The surface this nanobody covered was a short, tryptophan-bearing loop and the helices around it, where hydrophobic side chains sat among several glutamates. It belonged to a DUF6455 domain-containing protein from Rhodobacterales. Every structure and outcome here is a computed prediction, untested in the lab.

Target sequence: MIGYVEAPRAWSLTRGMARVAGVNLPDAVLEGWLTRAELAEMVDRCQTCTASDACTGWLSHSGRSTVLPAFCRNKTEIEALAS

Starting nanobody: QVQLQESGGGSVQAGGSLKLSCAASGRVDKLYAMGWFRQAPGQDREFVATIALLGGTEYADSVKGRFTISRDNAKNTGYLQMNSLKPEDTAVYYCAAQERYDEDYPYEYDYWGQGTQVTVSS

Co-folded model of the target and the binder:
């Protein structure tokens, strides 16, 4: 139910990186671990991110990981949600 | 179900610094928000600072630029670095935590510590 249709590529990358860490972002909003505004900020970081090629490459080779790559501007936020 | 324990309070001269800690224990997985409040004798409790799980912060105007709130999510511990302390900062400081964000009651804190005294002498 929760999505970010205005930036479908950025949303896909944000959601994909979170899922590598075992985090379901729509569920986390519903459960009260972050607000819709905080989710929008995470997606906006991906939309303005200059490392999107590195991100897509990393995601194409990744399974599950508790440690996200240093290039990810949402690393701290996603790892906080995963813990 | 969650207990909050403050530490780091004490006495300091004006202009000095103190760092408060707040450790959460008990049946806690994550806390959406951790915050600090303070109460001086004869006054109402006032908001000092809060930090959300993802790192967003808010500060009372009276402490902006002097105090810094942080948290270590792995330890469920919050911190308040207090610099450039003034006699007006003298109070009992309380840690508080909100377990889950609630859009209808965004500023309701579920758990409170016992308080730690901070005294700033001139």
């Amino acid at each position: 139910m929760i999505g970010y249709v205005e930036a479908p590529r950025a949303w896909s990358l944000t959601r994909g990186m979170a899922r590598v860490a075992g985090v379901n972002l729509p569920d986390a909003v519903l459960e009260g671990w972050l607000t819709r505004a905080e989710l929008a900020e995470m997606v906006d970081r991906c939309q303005t991110c200059t490392a999107s090629d590195a991100c897509t490459g990393w995601l194409s080779h990744s399974g599950r990981s508790t440690v996200l790559p240093a290039f990810c501007r949402n690393k701290t936020e996603i790892e906080a949600l995963a813990s | 179900q969650v207990q909050l324990q403050e530490s780091g309070g004490g006495s300091v001269q004006a202009g000095g610094s103190l760092k408060l800690s707040c450790a959460a224990s008990g049946r806690v997985d994550k806390l959406y928000a951790m915050g600090w409040f303070r109460q001086a004798p004869g006054q109402d409790r006032e908001f000092v600072a809060t930090i959300a799980l993802l790192g967003g912060t808010e500060y009372a105007d009276s402490v902006k630029g002097r105090f810094t709130i942080s948290r270590d999510n792995a330890k469920n511990t919050g911190y308040l670095q207090m610099n450039s302390l003034k006699p007006e900062d003298t109070a009992v400081y309380y840690c508080a935590a909100q377990e889950r964000y609630d859009e209808d009651y965004p500023y309701e804190y579920d758990y409170w510590g016992q308080g730690t005294q901070v005294t700033v002498s001139s």

Residues are numbered sequentially along each chain, not by an antibody scheme. At the start, all three binding loops (CDR1, CDR2 and CDR3) met target Trp33. Each design added a few swaps to the parent sequence, meaning the best one so far.

## Design 1: Y32E/E103D

Where Y32E/E103D was made, predicted affinity fell sharply. In the parent, CDR1's Tyr32 lay against target Trp33 and hydrogen-bonded to target Glu38, while CDR3's Glu103 formed a salt bridge with target Arg36. The variant could not be placed reliably. A glutamate facing Glu38 may have been repelled, and the shorter aspartate may have fallen short of Arg36.

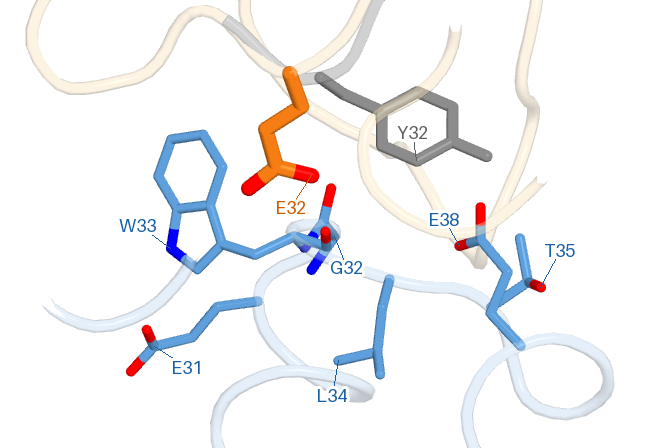
Y32E overlaid on the parent's pose, with the old side chain gray, the new one orange, and target residues including Trp33 and Glu38 blue. The close-ups each come from a single predicted structure, whose polar contacts are dashed; the description keeps to bonds found in a majority of the models.

## Design 2: L31I/L53A/Y101G

The L31I/L53A/Y101G variant lost much of its predicted affinity and had no convincing bound structure. Binder Leu31 had only grazed target Trp33, but CDR2's Leu53 had covered target Trp33 and Ala80. CDR3's Tyr101 had rested on target Gly32 and Thr35, with a backbone hydrogen bond to Gly32. Alanine and glycine probably removed much of that packing.

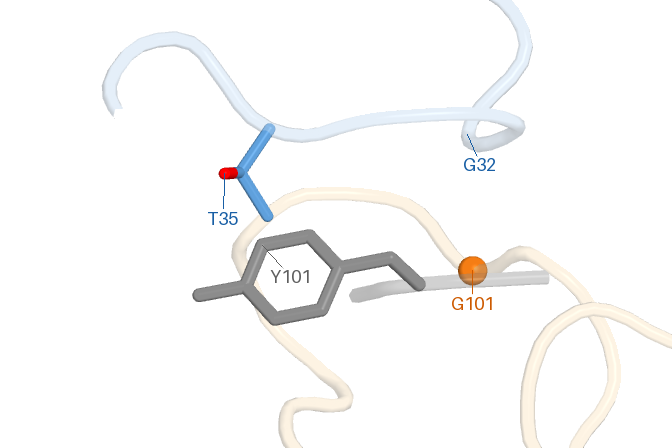
Y101G on the parent's pose, beside target Gly32 and Thr35.

## Design 3: K30W/L53W/L54Y/E103D

Against this target, K30W/L53W/L54Y/E103D was predicted to be a far worse binder than the parent sequence. Binder Lys30 and Leu53 had both met target Trp33, and CDR2's Leu54 had nestled against target Leu34, Glu77 and Leu81. Three bulky aromatics may have crowded this patch, though no dependable pose emerged to show it.

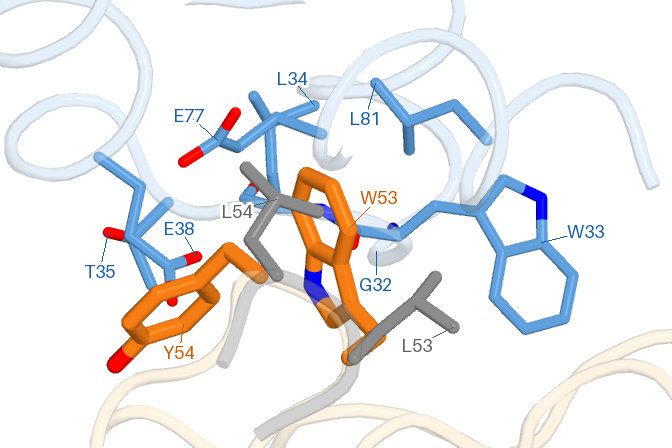
L53W/L54Y on the parent's pose, with target Trp33, Leu34, Glu77 and Leu81.

## Design 4: K30R/L31F/G56R/Y109F

When introduced together, K30R/L31F/G56R/Y109F improved predicted binding. In CDR1, Arg30 kept lysine's contact with target Trp33 and added hydrogen bonds to the backbone of target Leu81 and Ser83, a job suited to arginine's broad, donor-rich tip. Binder Phe31 only brushed target Trp33, CDR2's Arg56 came just within reach of target Glu38, and CDR3's position 109 stayed clear.

The new bonds plausibly outweighed the loss of binder Glu103's salt bridge, although no swap was tested alone. This design became the parent sequence.

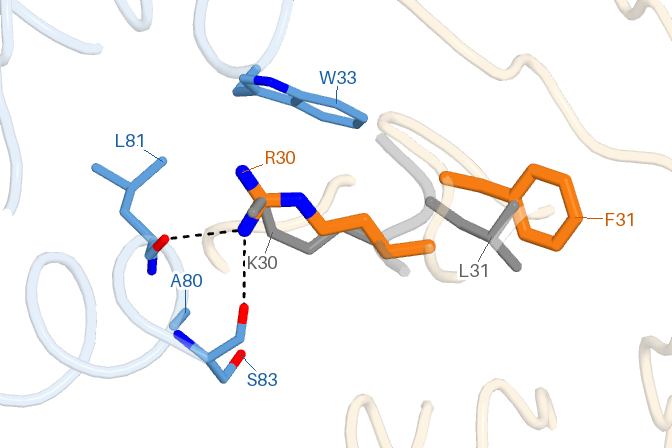
K30R/L31F with target Trp33, Ala80, Leu81 and Ser83.

## Design 5: R30D/Y32L

Bearing R30D/Y32L, the binder was expected to bind far less strongly, and its placement was uncertain. An aspartate side chain could not donate binder Arg30's hydrogen bonds to the target backbone. Leucine lacked the ring and hydroxyl of binder Tyr32, which in this parent touched target Trp33 and Leu34 and bonded to Glu38. Either loss could have mattered.

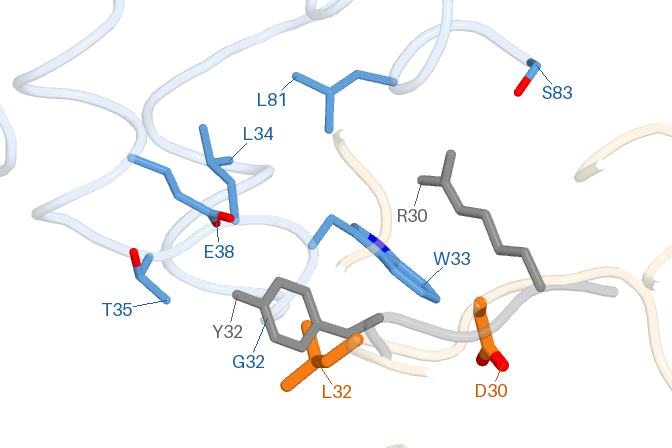
R30D/Y32L on the parent's pose, with target Trp33, Glu38, Leu81 and Ser83.

## Design 6: R30Y/Y32R

For R30Y/Y32R, the computed result was a large loss in affinity. The two CDR1 side chains traded places, leaving no trustworthy pose. Arginine might seem a natural partner for target Glu38, but the parent's hydrogen bonds and packing around target Trp33 probably depended on where each group sat.

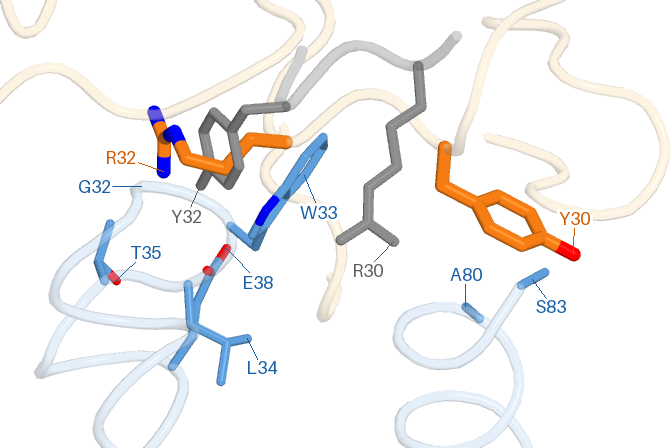
R30Y/Y32R near target Trp33, Glu38, Ala80 and Ser83.

## Design 7: F31R/L54Q/Y101F

With F31R/L54Q/Y101F in place, modelled affinity dropped steeply, and the new contacts were unresolved. Binder Phe31 had been marginal, and phenylalanine at 101 kept the ring that had covered target Gly32 and Thr35. That made polar glutamine at 54 a reasonable suspect, since it replaced a leucine lying against target Leu34 and Leu81, but the other swaps could not be cleared.

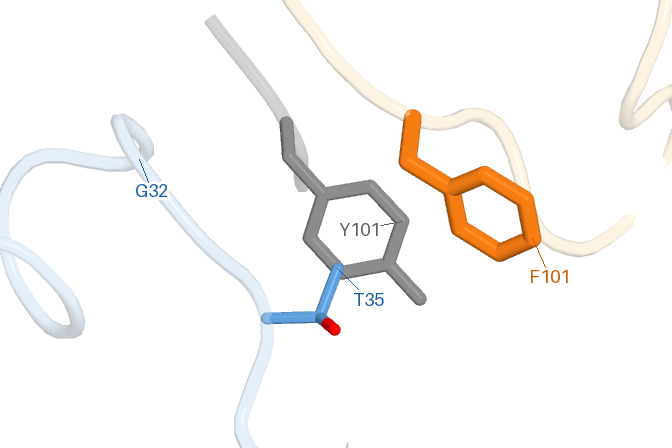
Y101F on the parent's pose, next to target Gly32 and Thr35.

## Design 8: Y32S/L53D/R100Y/Y101F

The Y32S/L53D/R100Y/Y101F variant lost a great deal of predicted affinity and found no clear binding position. Binder Tyr32, Leu53 and Arg100 had all pressed on target Trp33, and CDR3's Arg100 had also hydrogen-bonded to the backbone of target Glu31. A small serine and a charged aspartate were probably poor cover for the tryptophan ring.

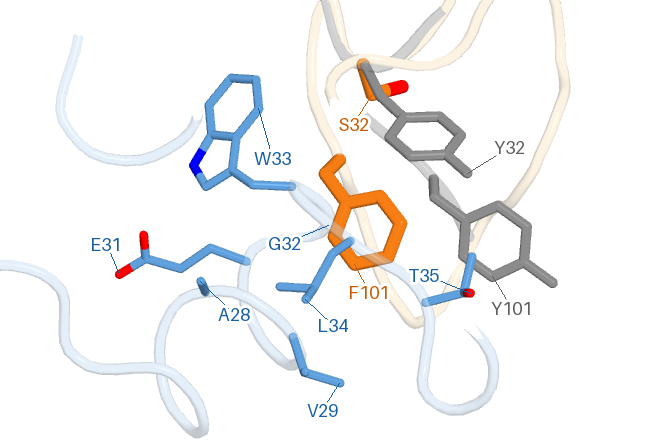
Y32S/Y101F on the parent's pose, with target residues including Glu31 through Thr35.

## Design 9: Y32S/Y101S

Y32S/Y101S was modelled as a much worse binder than the parent sequence. Both binder tyrosines had lain along the target loop. Serine kept a hydroxyl but had neither their packing surface nor their reach, which may explain why no reliable complex emerged.

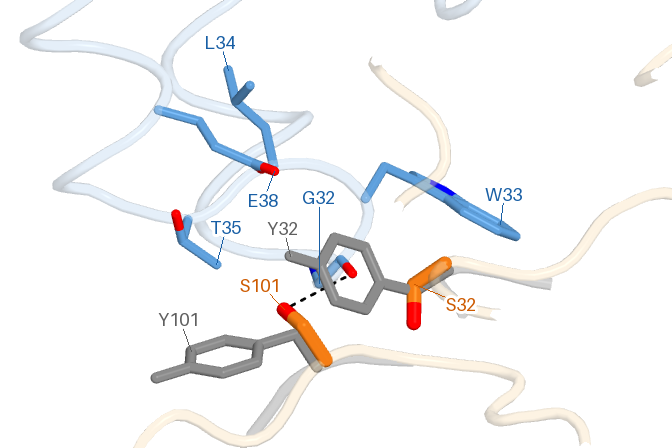
Y32S/Y101S with target Gly32, Trp33, Thr35 and Glu38.

## Design 10: F31Y/Y32N/E99L/R100Y

Introducing F31Y/Y32N/E99L/R100Y severely impaired predicted binding and left the pose in doubt. Binder Phe31 and Glu99 had only skimmed target Trp33. The likelier cost lay in replacing binder Tyr32 and Arg100, each of which had combined packing on that ring with a hydrogen bond nearby.

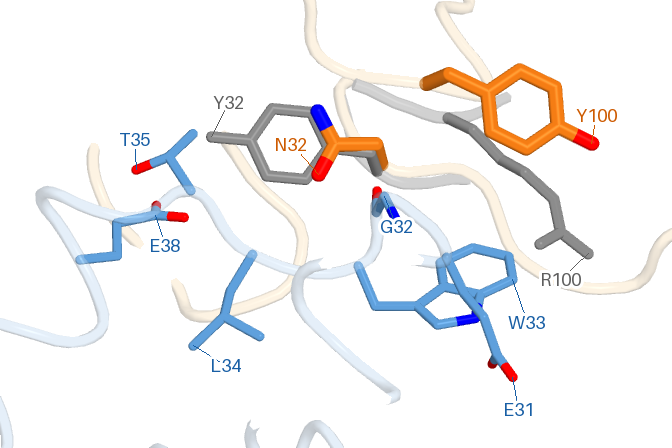
Y32N/R100Y on the parent's pose, with target Glu31, Trp33 and Glu38.

## Design 11: Y32L/L53Y

Carrying Y32L/L53Y, the binder was predicted to bind less strongly. Its Leu32 still met target Trp33 but gave up target Leu34 and Glu38. Its Tyr53 stayed on Trp33 and added a hydrogen bond to the backbone of target Ala80, while its Arg56 settled against Glu38.

Elsewhere, binder Arg30 and Arg100 lost their bonds to target Leu81 and Glu31, and binder Leu54 left target Leu34. The gains apparently did not cover these losses.

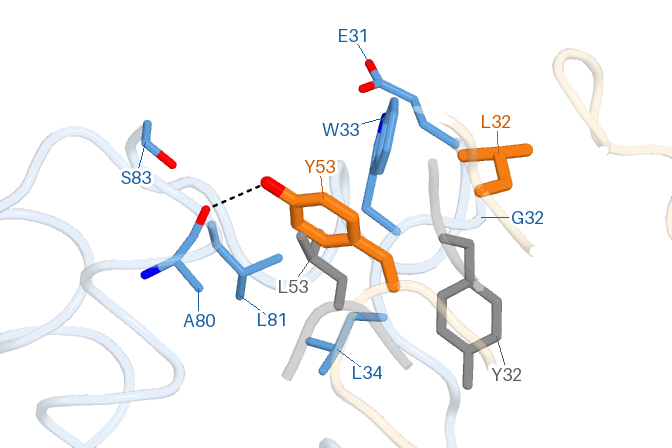
Y32L/L53Y with target Trp33, Leu34 and Ala80.

## Design 12: Y32M/L53A/L54Q/E103N

The prediction for Y32M/L53A/L54Q/E103N was a large loss in affinity, with no settled pose. Binder Glu103 had hardly reached target Arg36 in this parent. More probably, the damage came from losing binder Tyr32's bond to target Glu38 and the hydrophobic packing of both CDR2 leucines.

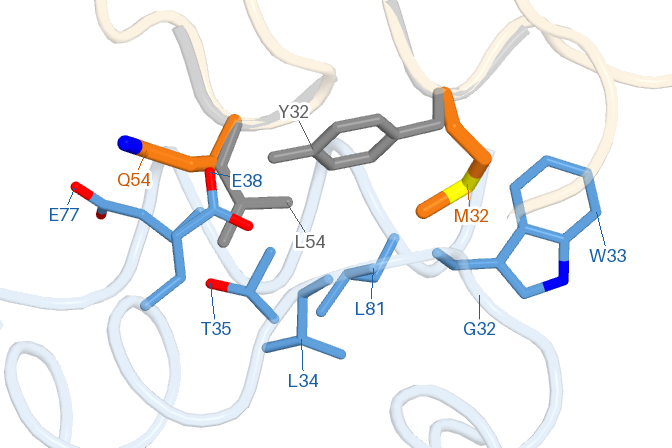
Y32M/L54Q on the parent's pose, with target Trp33, Leu34, Glu38 and Leu81.

## Design 13: R30K/L54K/R56M/R100G

Where R30K/L54K/R56M/R100G was made, computed affinity plunged and the binder's position became unclear. Binder Arg56 had made only glancing contact, but Arg30 and Arg100 had both bonded to the target backbone. Losing those arginines may have hurt, as may putting a charged lysine where binder Leu54 had met the target's leucines.

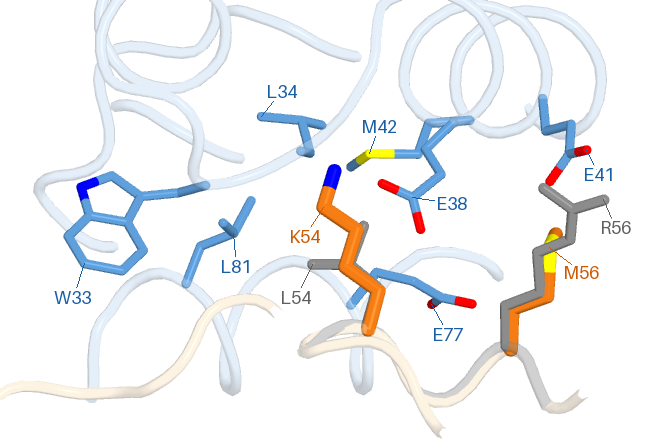
L54K/R56M on the parent's pose, with target Leu34, Glu38, Glu41 and Leu81.

## Design 14: M34W/E99W

The M34W/E99W variant gained predicted affinity. CDR1's position 34 made no lasting target contact before or after, and CDR3's Trp99 only grazed target Trp33, as glutamate had. Binder Arg100 newly leaned on target Gly32. The tryptophans may have braced the binder's loops, but the contacts did not clearly explain the gain. Both swaps were carried forward.

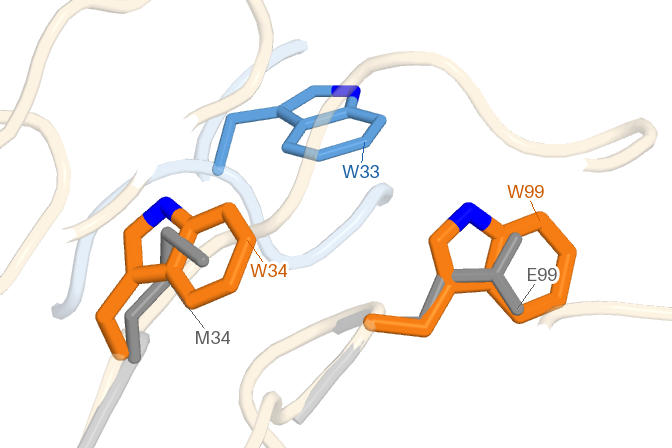
M34W/E99W with target Trp33.

## Design 15: A52R/D102H/P106D

A52R/D102H/P106D was predicted to be a better binder than the parent sequence. In CDR2, Ala52 had scarcely reached target Glu38, whereas the long, positive Arg52 formed a salt bridge with it. CDR3 positions 102 and 106 stayed off the target, so the bridge was the likeliest explanation, though it was not isolated. All three swaps joined the parent sequence.

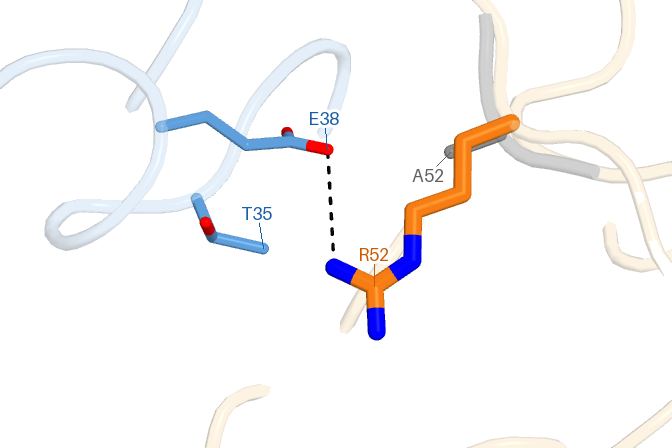
A52R with target Thr35 and Glu38.

## Design 16: V28I/E58N/Y107D

When introduced, V28I/E58N/Y107D had little effect on predicted binding. These binder positions, one in each CDR, had no consistent target contact with either side chain, which probably explained their tolerance. The swaps were not kept.

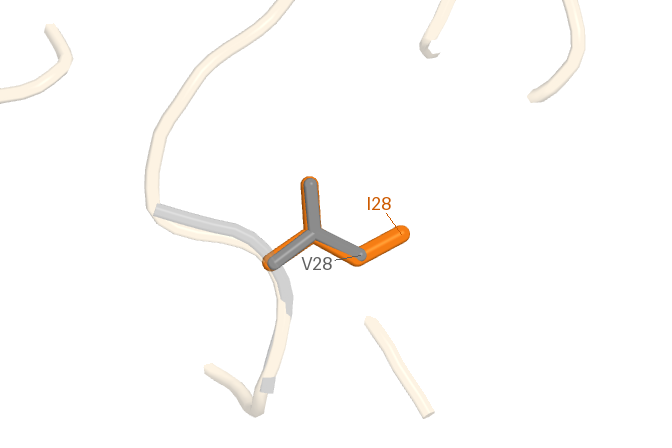
V28I, with no target residue near enough to draw.

## Design 17: R52Y/L54S/Y101L

Bearing R52Y/L54S/Y101L, the binder was expected to bind far more weakly, and no credible pose remained. Tyrosine lacked the charge for binder Arg52's bridge to target Glu38, serine offered little to target Leu34 and Leu81, and leucine replaced the flat ring over target Gly32 and Thr35. Any of these could have contributed.

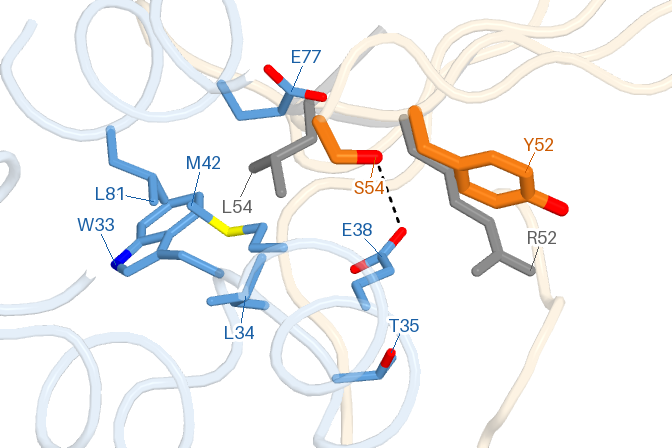
R52Y/L54S with target Leu34, Glu38, Glu77 and Leu81.

## What this target wants

Design 15 was the best overall, combining K30R/L31F/M34W/A52R/G56R/E99W/D102H/P106D/Y109F. It was predicted to bind far better than the starting nanobody, with moderate confidence in the modelled interface.

Final nanobody: QVQLQESGGGSVQAGGSLKLSCAASGRVDRFYAWGWFRQAPGQDREFVATIRLLGRTEYADSVKGRFTISRDNAKNTGYLQMNSLKPEDTAVYYCAAQWRYHEDYDYEFDYWGQGTQVTVSS

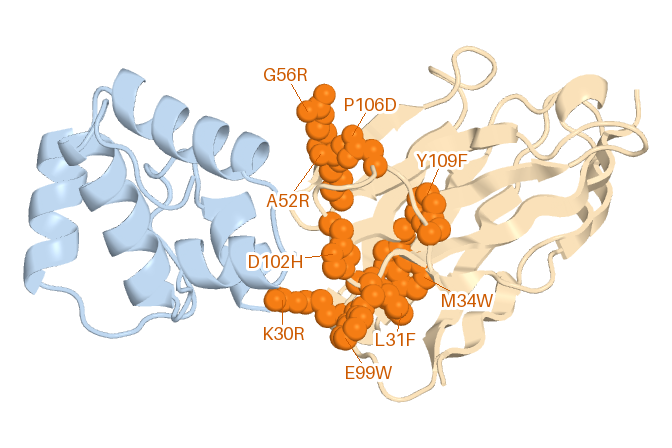
The final complex, with the target pale blue, the binder pale orange, and side chains changed from the start as orange spheres.

The predictions favored surrounding target Trp33 with binder Arg30, Tyr32, Leu53 and Arg100. The arginines also donated hydrogen bonds to the target backbone, and the tyrosine bonded to target Glu38. Alongside them, the models favored hydrophobic Leu54 against target Leu34 and Leu81, and aromatic Tyr101 over target Gly32 and Thr35. Opposite charges completed the final interface, with binder Arg52, Arg56 and Glu103 bridging to target Glu38, Glu41 and Arg36, respectively.

Every design that replaced binder Tyr32, Leu53, Leu54, Arg100 or Tyr101 fared worse, although none of those swaps was made alone. The predictions therefore favored keeping that core, avoiding smaller, bulkier or differently charged replacements there, and adding long, positive side chains where they could reach the target's glutamates or exposed backbone.